Researcher: The target is glutaredoxin from Pseudomonadota.

Target sequence: MDINERIKVVLAEYPIVLFMKGTPEFPMCGFSKRAAQALKDAHAMFHVVNVLADPEIRAALPHYANWPTFPQLFIQGELIGGCDIVEDLKASGELARMAHDVAGESHA

Starting minibinder sequence: SEEEETEEEYREQSRIVAEASRLIRKRAAELVREGEGLSEEEQARIYARNRELIRELYRERRRYRTAEGFRRWVRRFLRRHLGI

A model of the two together, with the target as the first chain:
């Protein structure tokens, strides 16, 4: 399976995906730690892809999303942004609203 | 109901943001590719501007009650900053 298709499959399977360095329990980058914490503080249910454990995704995602750095937060298959945008959205209350909206749409 | 219509307006605004974000990010990637040989600092400036435009999209969305009003603003915004 081509790497772009692997990324699409993950994004289709989970409504909220955070691509980060490390895991929320053991973050390996301060930006990744902050983004994961913002999602936790917003009470979001999110799937994590640790790009340090998946070199093919780490190499491909920047081109796939036209976003050069990690972390990268996706909601409903669309890139929302990196750490600074995620924190802005948390501070305004919109991150929680975005997470709530997709939780209501996640089952048939 | 009024709540369902408000949620639909918000979802439509979110689709507008997503499309605008894709165009902004595509343009930034194009500038970096066309500028082969750009310094790391020049590339960082392109991506920093890209991030700021996307932050502004989110800030401005909050100011619009209707998706149609927001869509018109986004079209002007993209023309101003991307020439499209």
């Amino acid at each position: 399976m081509d790497i772009n298709e692997r990324i699409k499959v993950v994004l289709a399977e989970y409504p909220i995906v955070l691509f980060m360095k490390g895991t929320p329990e053991f973050p390996m980058c301060g930006f990744s730690k902050r983004a994961a914490q913002a999602l936790k503080d917003a009470h979001a249910m999110f799937h994590v892809v640790n790009v340090l454990a998946d070199p093919e995704i780490r190499a491909a995602l920047p081109h796939y999303a036209n976003w050069p750095t990690f972390p990268q937060l996706f909601i409903q298959g669309e890139l929302i942004g990196g750490c600074d945008i995620v924190e802005d959205l948390k501070a305004s209350g919109e991150l929680a609203r975005m997470a709530h909206d997709v939780a209501g749409e996640s089952h048939a | 109901s009024e709540e369902e219509e408000t949620e639909e307006e918000y979802r439509e605004q979110s689709r507008i943001v997503a499309e605008a974000s894709r165009l902004i990010r595509k343009r930034a990637a194009e500038l970096v590719r066309e500028g082969e040989g750009l310094s790391e600092e020049e590339q960082a400036r392109i991506y920093a501007r890209n991030r700021e435009l996307i932050r502004e999209l989110y800030r401005e969305r909050r100011r619009y009650r209707t998706a149609e009003g927001f869509r018109r603003w986004v079209r002007r915004f993209l023309r101003r900053h991307l020439g499209i």

Modeller: All structures and binding outcomes here are computed, and none has been measured.

Researcher: What does R61H, in the binder's second helix, do?

Modeller: It is predicted to bind far more weakly than the starting design. R61 forms a salt bridge with target E94, which the shorter, mostly uncharged histidine probably cannot maintain. The candidate has no reliable pose in which to check that.

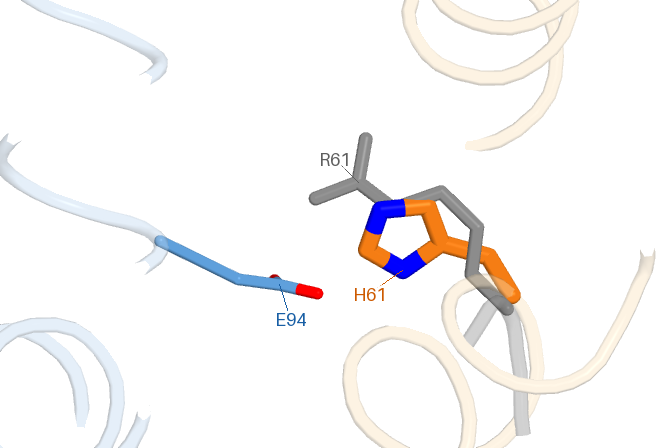
R61H overlaid on the earlier pose near target E94, with the old side chain gray, the new one orange and target residues blue. Here and below, any dashes link polar atoms that lie close in one sampled model; a bond that most other predictions lack is treated as absent in the text.

Researcher: And Y58M, on the same helix?

Modeller: The calculation strongly disfavors it. Y58 rests against target I85 and L89. Methionine is also hydrophobic, so the ring's broad, rigid shape may matter, although the new contacts are uncertain.

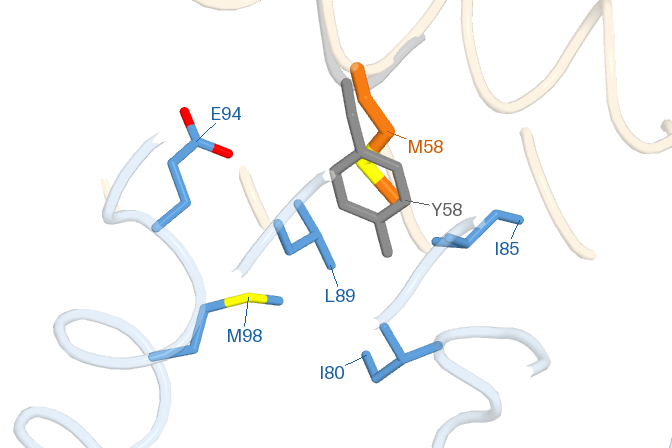
Y58M overlaid on the earlier pose, with target I80, I85, L89, E94 and M98.

Researcher: How does Y47L fare, earlier in that helix?

Modeller: By the model, it is much less likely to bind. Y47 lies against target P68, and aromatic rings stack well on proline. Leucine lacks that flat face, a possible reason why this candidate cannot be placed reliably.

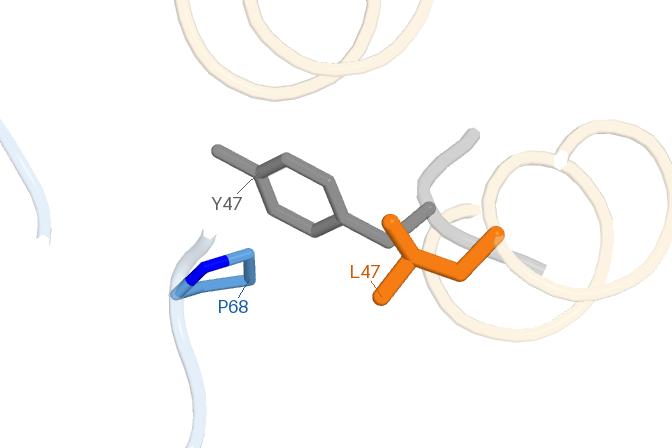
Y47L beside target P68.

Researcher: What about Y47W?

Modeller: This candidate is predicted to bind much more tightly and becomes the incumbent. W47 keeps the contact with target P68 and adds N66, suggesting that the larger ring system covers this loop better. Elsewhere, binder R11 gains a contact with target E105.

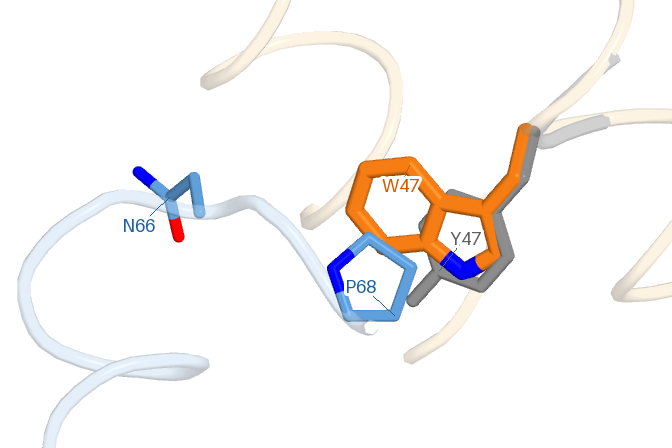
Y47W with target N66 and P68.

Researcher: With W47 carried forward, what does R25H do in the first helix?

Modeller: It is strongly disfavored by the calculation. R25 donates a hydrogen bond to the backbone of target A65 and lies along N66, W67 and L79. Histidine retains only W67 and L79, apparently lacking the reach for the rest. Binder I54 also loses its contact with target W67.

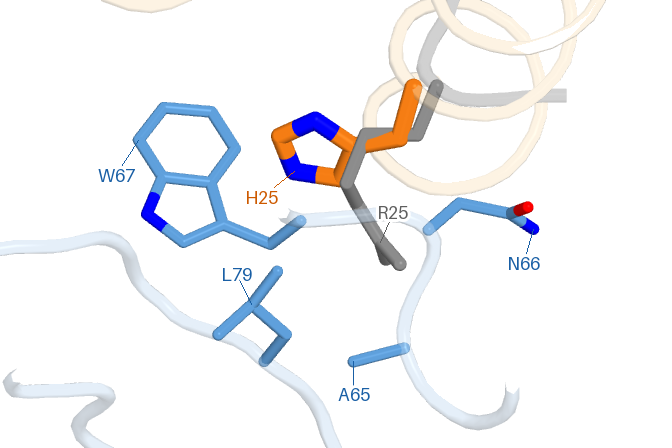
R25H with target A65, N66, W67 and L79.

Researcher: What happens with R62P, in the second helix?

Modeller: Predicted binding is far weaker. In the incumbent, R62 touches target S92 and E94. Proline removes that long side chain and tends to disrupt helices. Either effect could be responsible, and there is no dependable pose to help separate them.

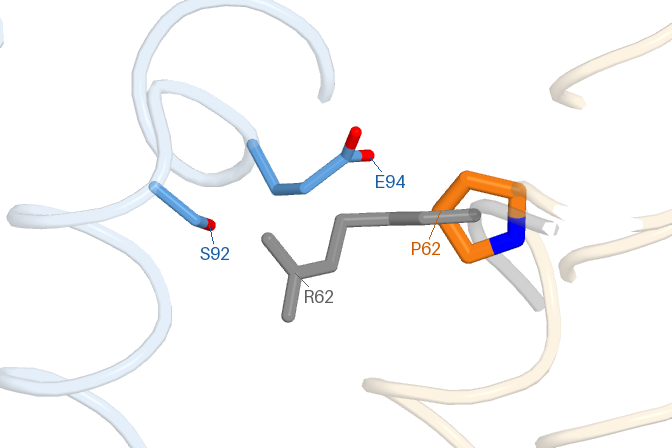
R62P overlaid on the earlier pose, with target S92 and E94.

Researcher: And the replacement W47R?

Modeller: The model makes it much less likely to bind, and its placement is uncertain. Arginine puts a flexible, charged chain where tryptophan meets target N66 and P68. Together with the leucine result, this suggests that the loop prefers an aromatic partner.

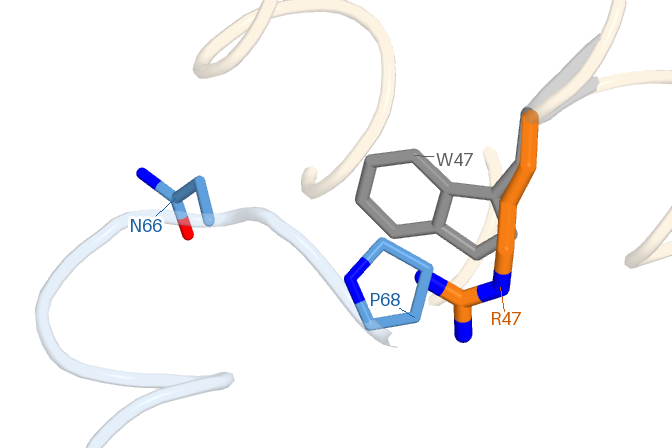
W47R overlaid on the earlier pose, with target N66 and P68.

Researcher: How does R25L compare with the incumbent?

Modeller: It is predicted to bind much more weakly. Leucine preserves the packing against target W67 and L79, but loses N66 and cannot supply the hydrogen bond to A65. Hydrophobic contact alone seems insufficient here.

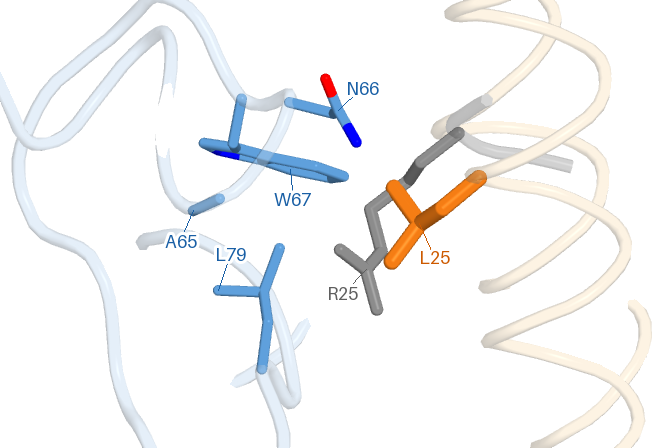
R25L with target A65, N66, W67 and L79.

Researcher: What about R22N, a turn away in the first helix?

Modeller: The calculation disfavors it heavily. R22 makes a salt bridge with E78, on a target strand. No trustworthy pose emerges, but asparagine is short and neutral, so losing that charge pair is a plausible cause.

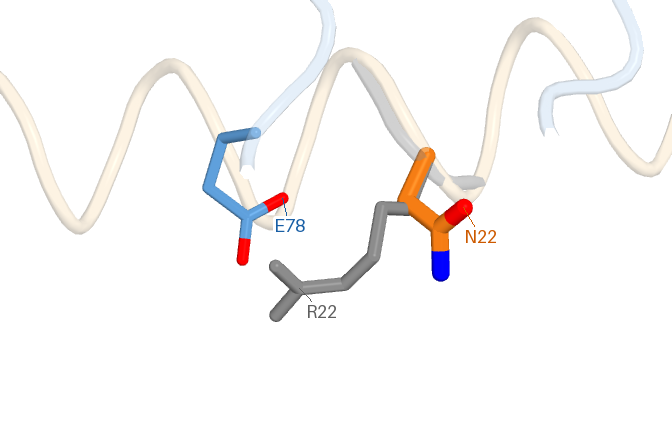
R22N overlaid on the earlier pose, with target E78.

Researcher: What does Y58R do?

Modeller: Binding becomes far less likely, by the model. In the incumbent, Y58 contacts target I85 and L89 and also hydrogen bonds to the backbone of I80. Arginine merely rests against I80, and the binder shifts. Binder Y10 loses target D101, while binder R11 loses both its salt bridge to D101 and its contact with E105. A charge in this hydrophobic patch appears to unsettle the other helix's contacts too.

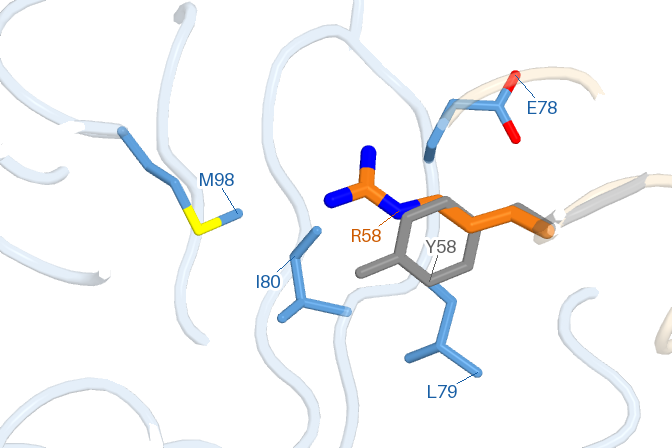
Y58R with the old binder overlaid on the new pose, near target E78, L79, I80 and M98.

Researcher: How does R25Y fare?

Modeller: Much weaker binding is predicted. Tyrosine can donate a hydrogen bond, but its stiff ring may be unable to follow arginine's path past target W67 and L79 to the A65 backbone. Its own contacts remain unresolved.

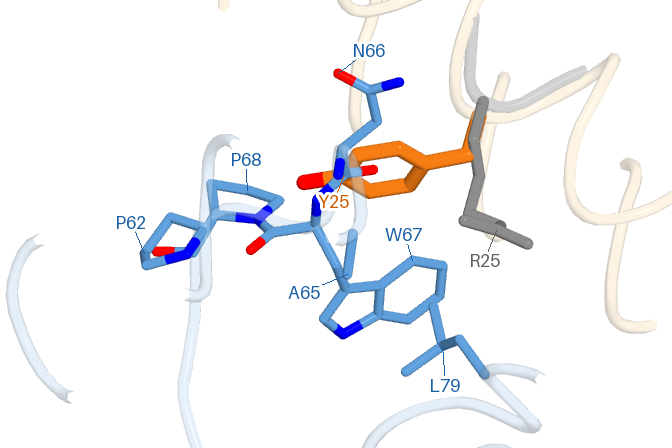
R25Y overlaid on the earlier pose, with target A65, N66, W67 and L79.

Researcher: And Y58N?

Modeller: It is strongly disfavored by the calculation, with no convincing bound arrangement. Small, polar asparagine probably cannot cover target I85 and L89 as tyrosine does. Like methionine and arginine, it lacks the aromatic ring.

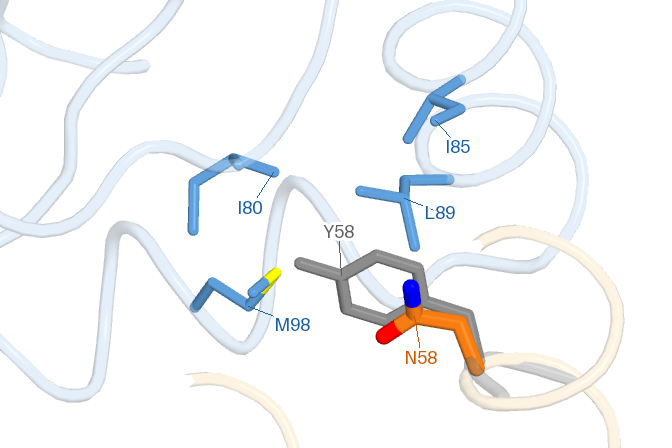
Y58N overlaid on the earlier pose, with target I80, I85, L89 and M98.

Researcher: What comes of R25M?

Modeller: It is predicted to bind more weakly, though the drop is smaller than with histidine, leucine or tyrosine. Methionine keeps target W67 and L79 while losing N66 and the bond to A65. Binder E7 also comes near the similarly charged target D101. Methionine may mimic arginine's flexible stem, but its contacts match leucine's and do not explain the milder loss.

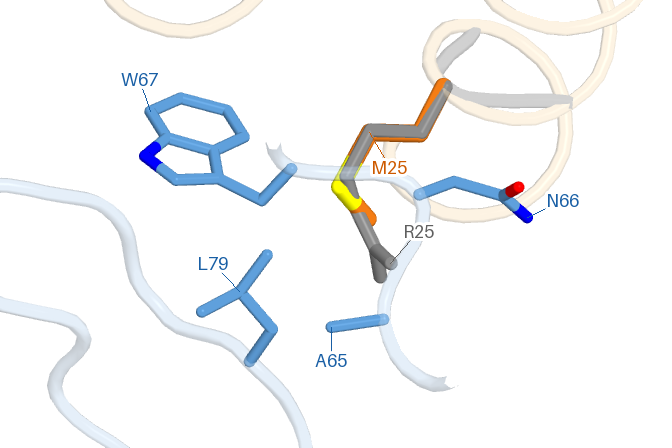
R25M with target A65, N66, W67 and L79.

Researcher: What about I54R, in the second helix?

Modeller: By the model, this candidate is far less likely to bind. I54 sits against target W67 and I85, a nonpolar surface where a long, charged side chain is probably costly to bury. Where the arginine would settle is unclear.

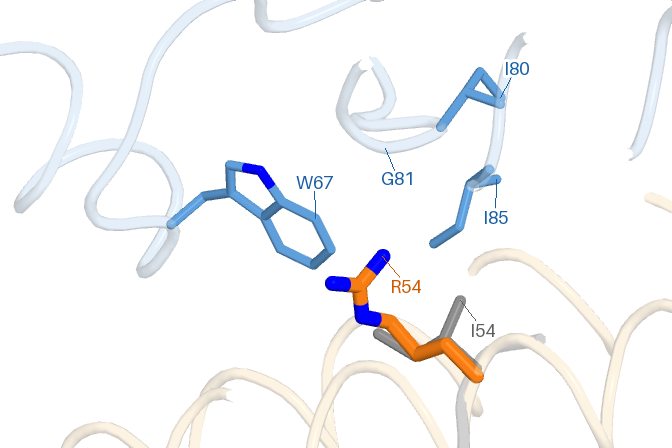
I54R overlaid on the earlier pose, with target W67, I80, G81 and I85.

Researcher: And the replacement R25K?

Modeller: The calculation disfavors it by a wide margin and gives no reliable pose. Lysine keeps the positive charge, so charge alone seems inadequate. Arginine's longer reach and flat guanidinium group may be what lets it bond to target A65 while lying along N66 and W67.

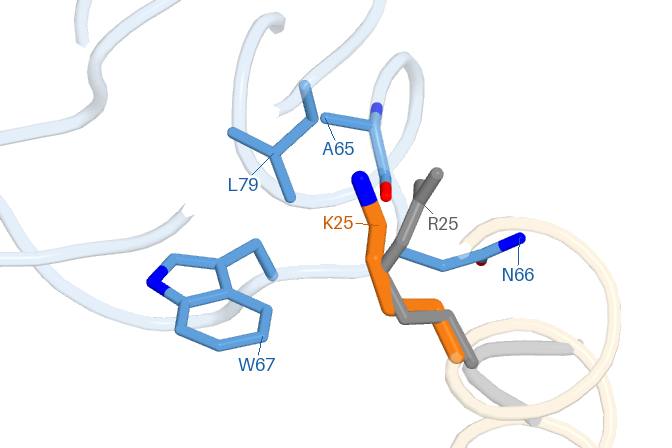
R25K overlaid on the earlier pose, with target A65, N66, W67 and L79.

Researcher: What does Y10W do, in the first helix?

Modeller: It is predicted to bind more tightly and becomes the incumbent. W10 keeps tyrosine's contacts with target R97 and D101 and adds M98, whose nonpolar side chain plausibly suits the larger ring. Salt bridges also appear from binder E7 to target R97 and from binder R62 to target E94, and these may contribute. On the other hand, E7 approaches the negative target D101, and binder R11 loses target E105.

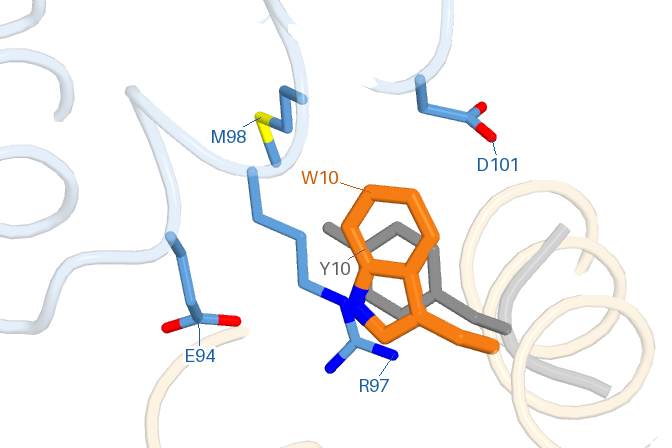
Y10W with target E94, R97, M98 and D101.

Researcher: Which design comes out best overall?

Modeller: The one carrying Y47W and Y10W, which is predicted to bind much more tightly than the start and has a confidently modelled interface.

Its sequence: SEEEETEEEWREQSRIVAEASRLIRKRAAELVREGEGLSEEEQARIWARNRELIRELYRERRRYRTAEGFRRWVRRFLRRHLGI

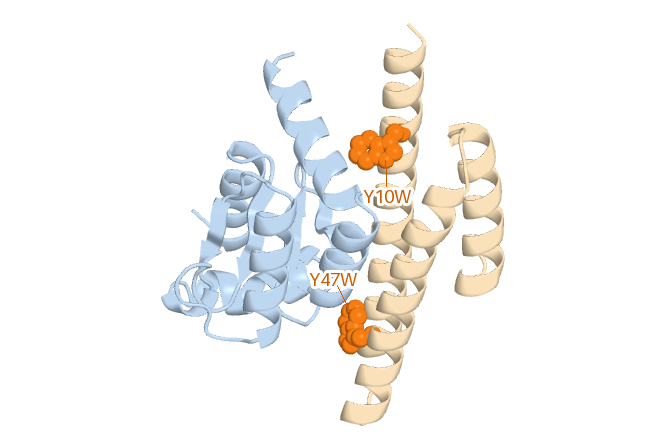
The final complex, with the target pale blue, the binder pale orange and the Y10W and Y47W side chains as orange spheres.

Researcher: So what does this target want from a binder?

Modeller: The predictions favor tryptophan at binder position 47, against the target loop at N66 and P68, and at position 10, against the target helix at R97, M98 and D101. They favor keeping binder I54 and Y58 over the hydrophobic surface of target W67, I85 and L89.

They also favor arginine at binder position 25, to combine packing with a hydrogen bond to the target A65 backbone, and at 22, to pair with target E78. Binder R61 and R62, near target E94, are each preferred to the one alternative tried, although R61's salt bridge is absent from the final model. Binder R51 and R55 make salt bridges to the target's acidic patch at D84 and D88, but no candidate tests them.

The calculation disfavors charge on the hydrophobic surface, nonaromatic side chains at binder positions 47 and 58, proline at 62, and every replacement tried for R25, even lysine.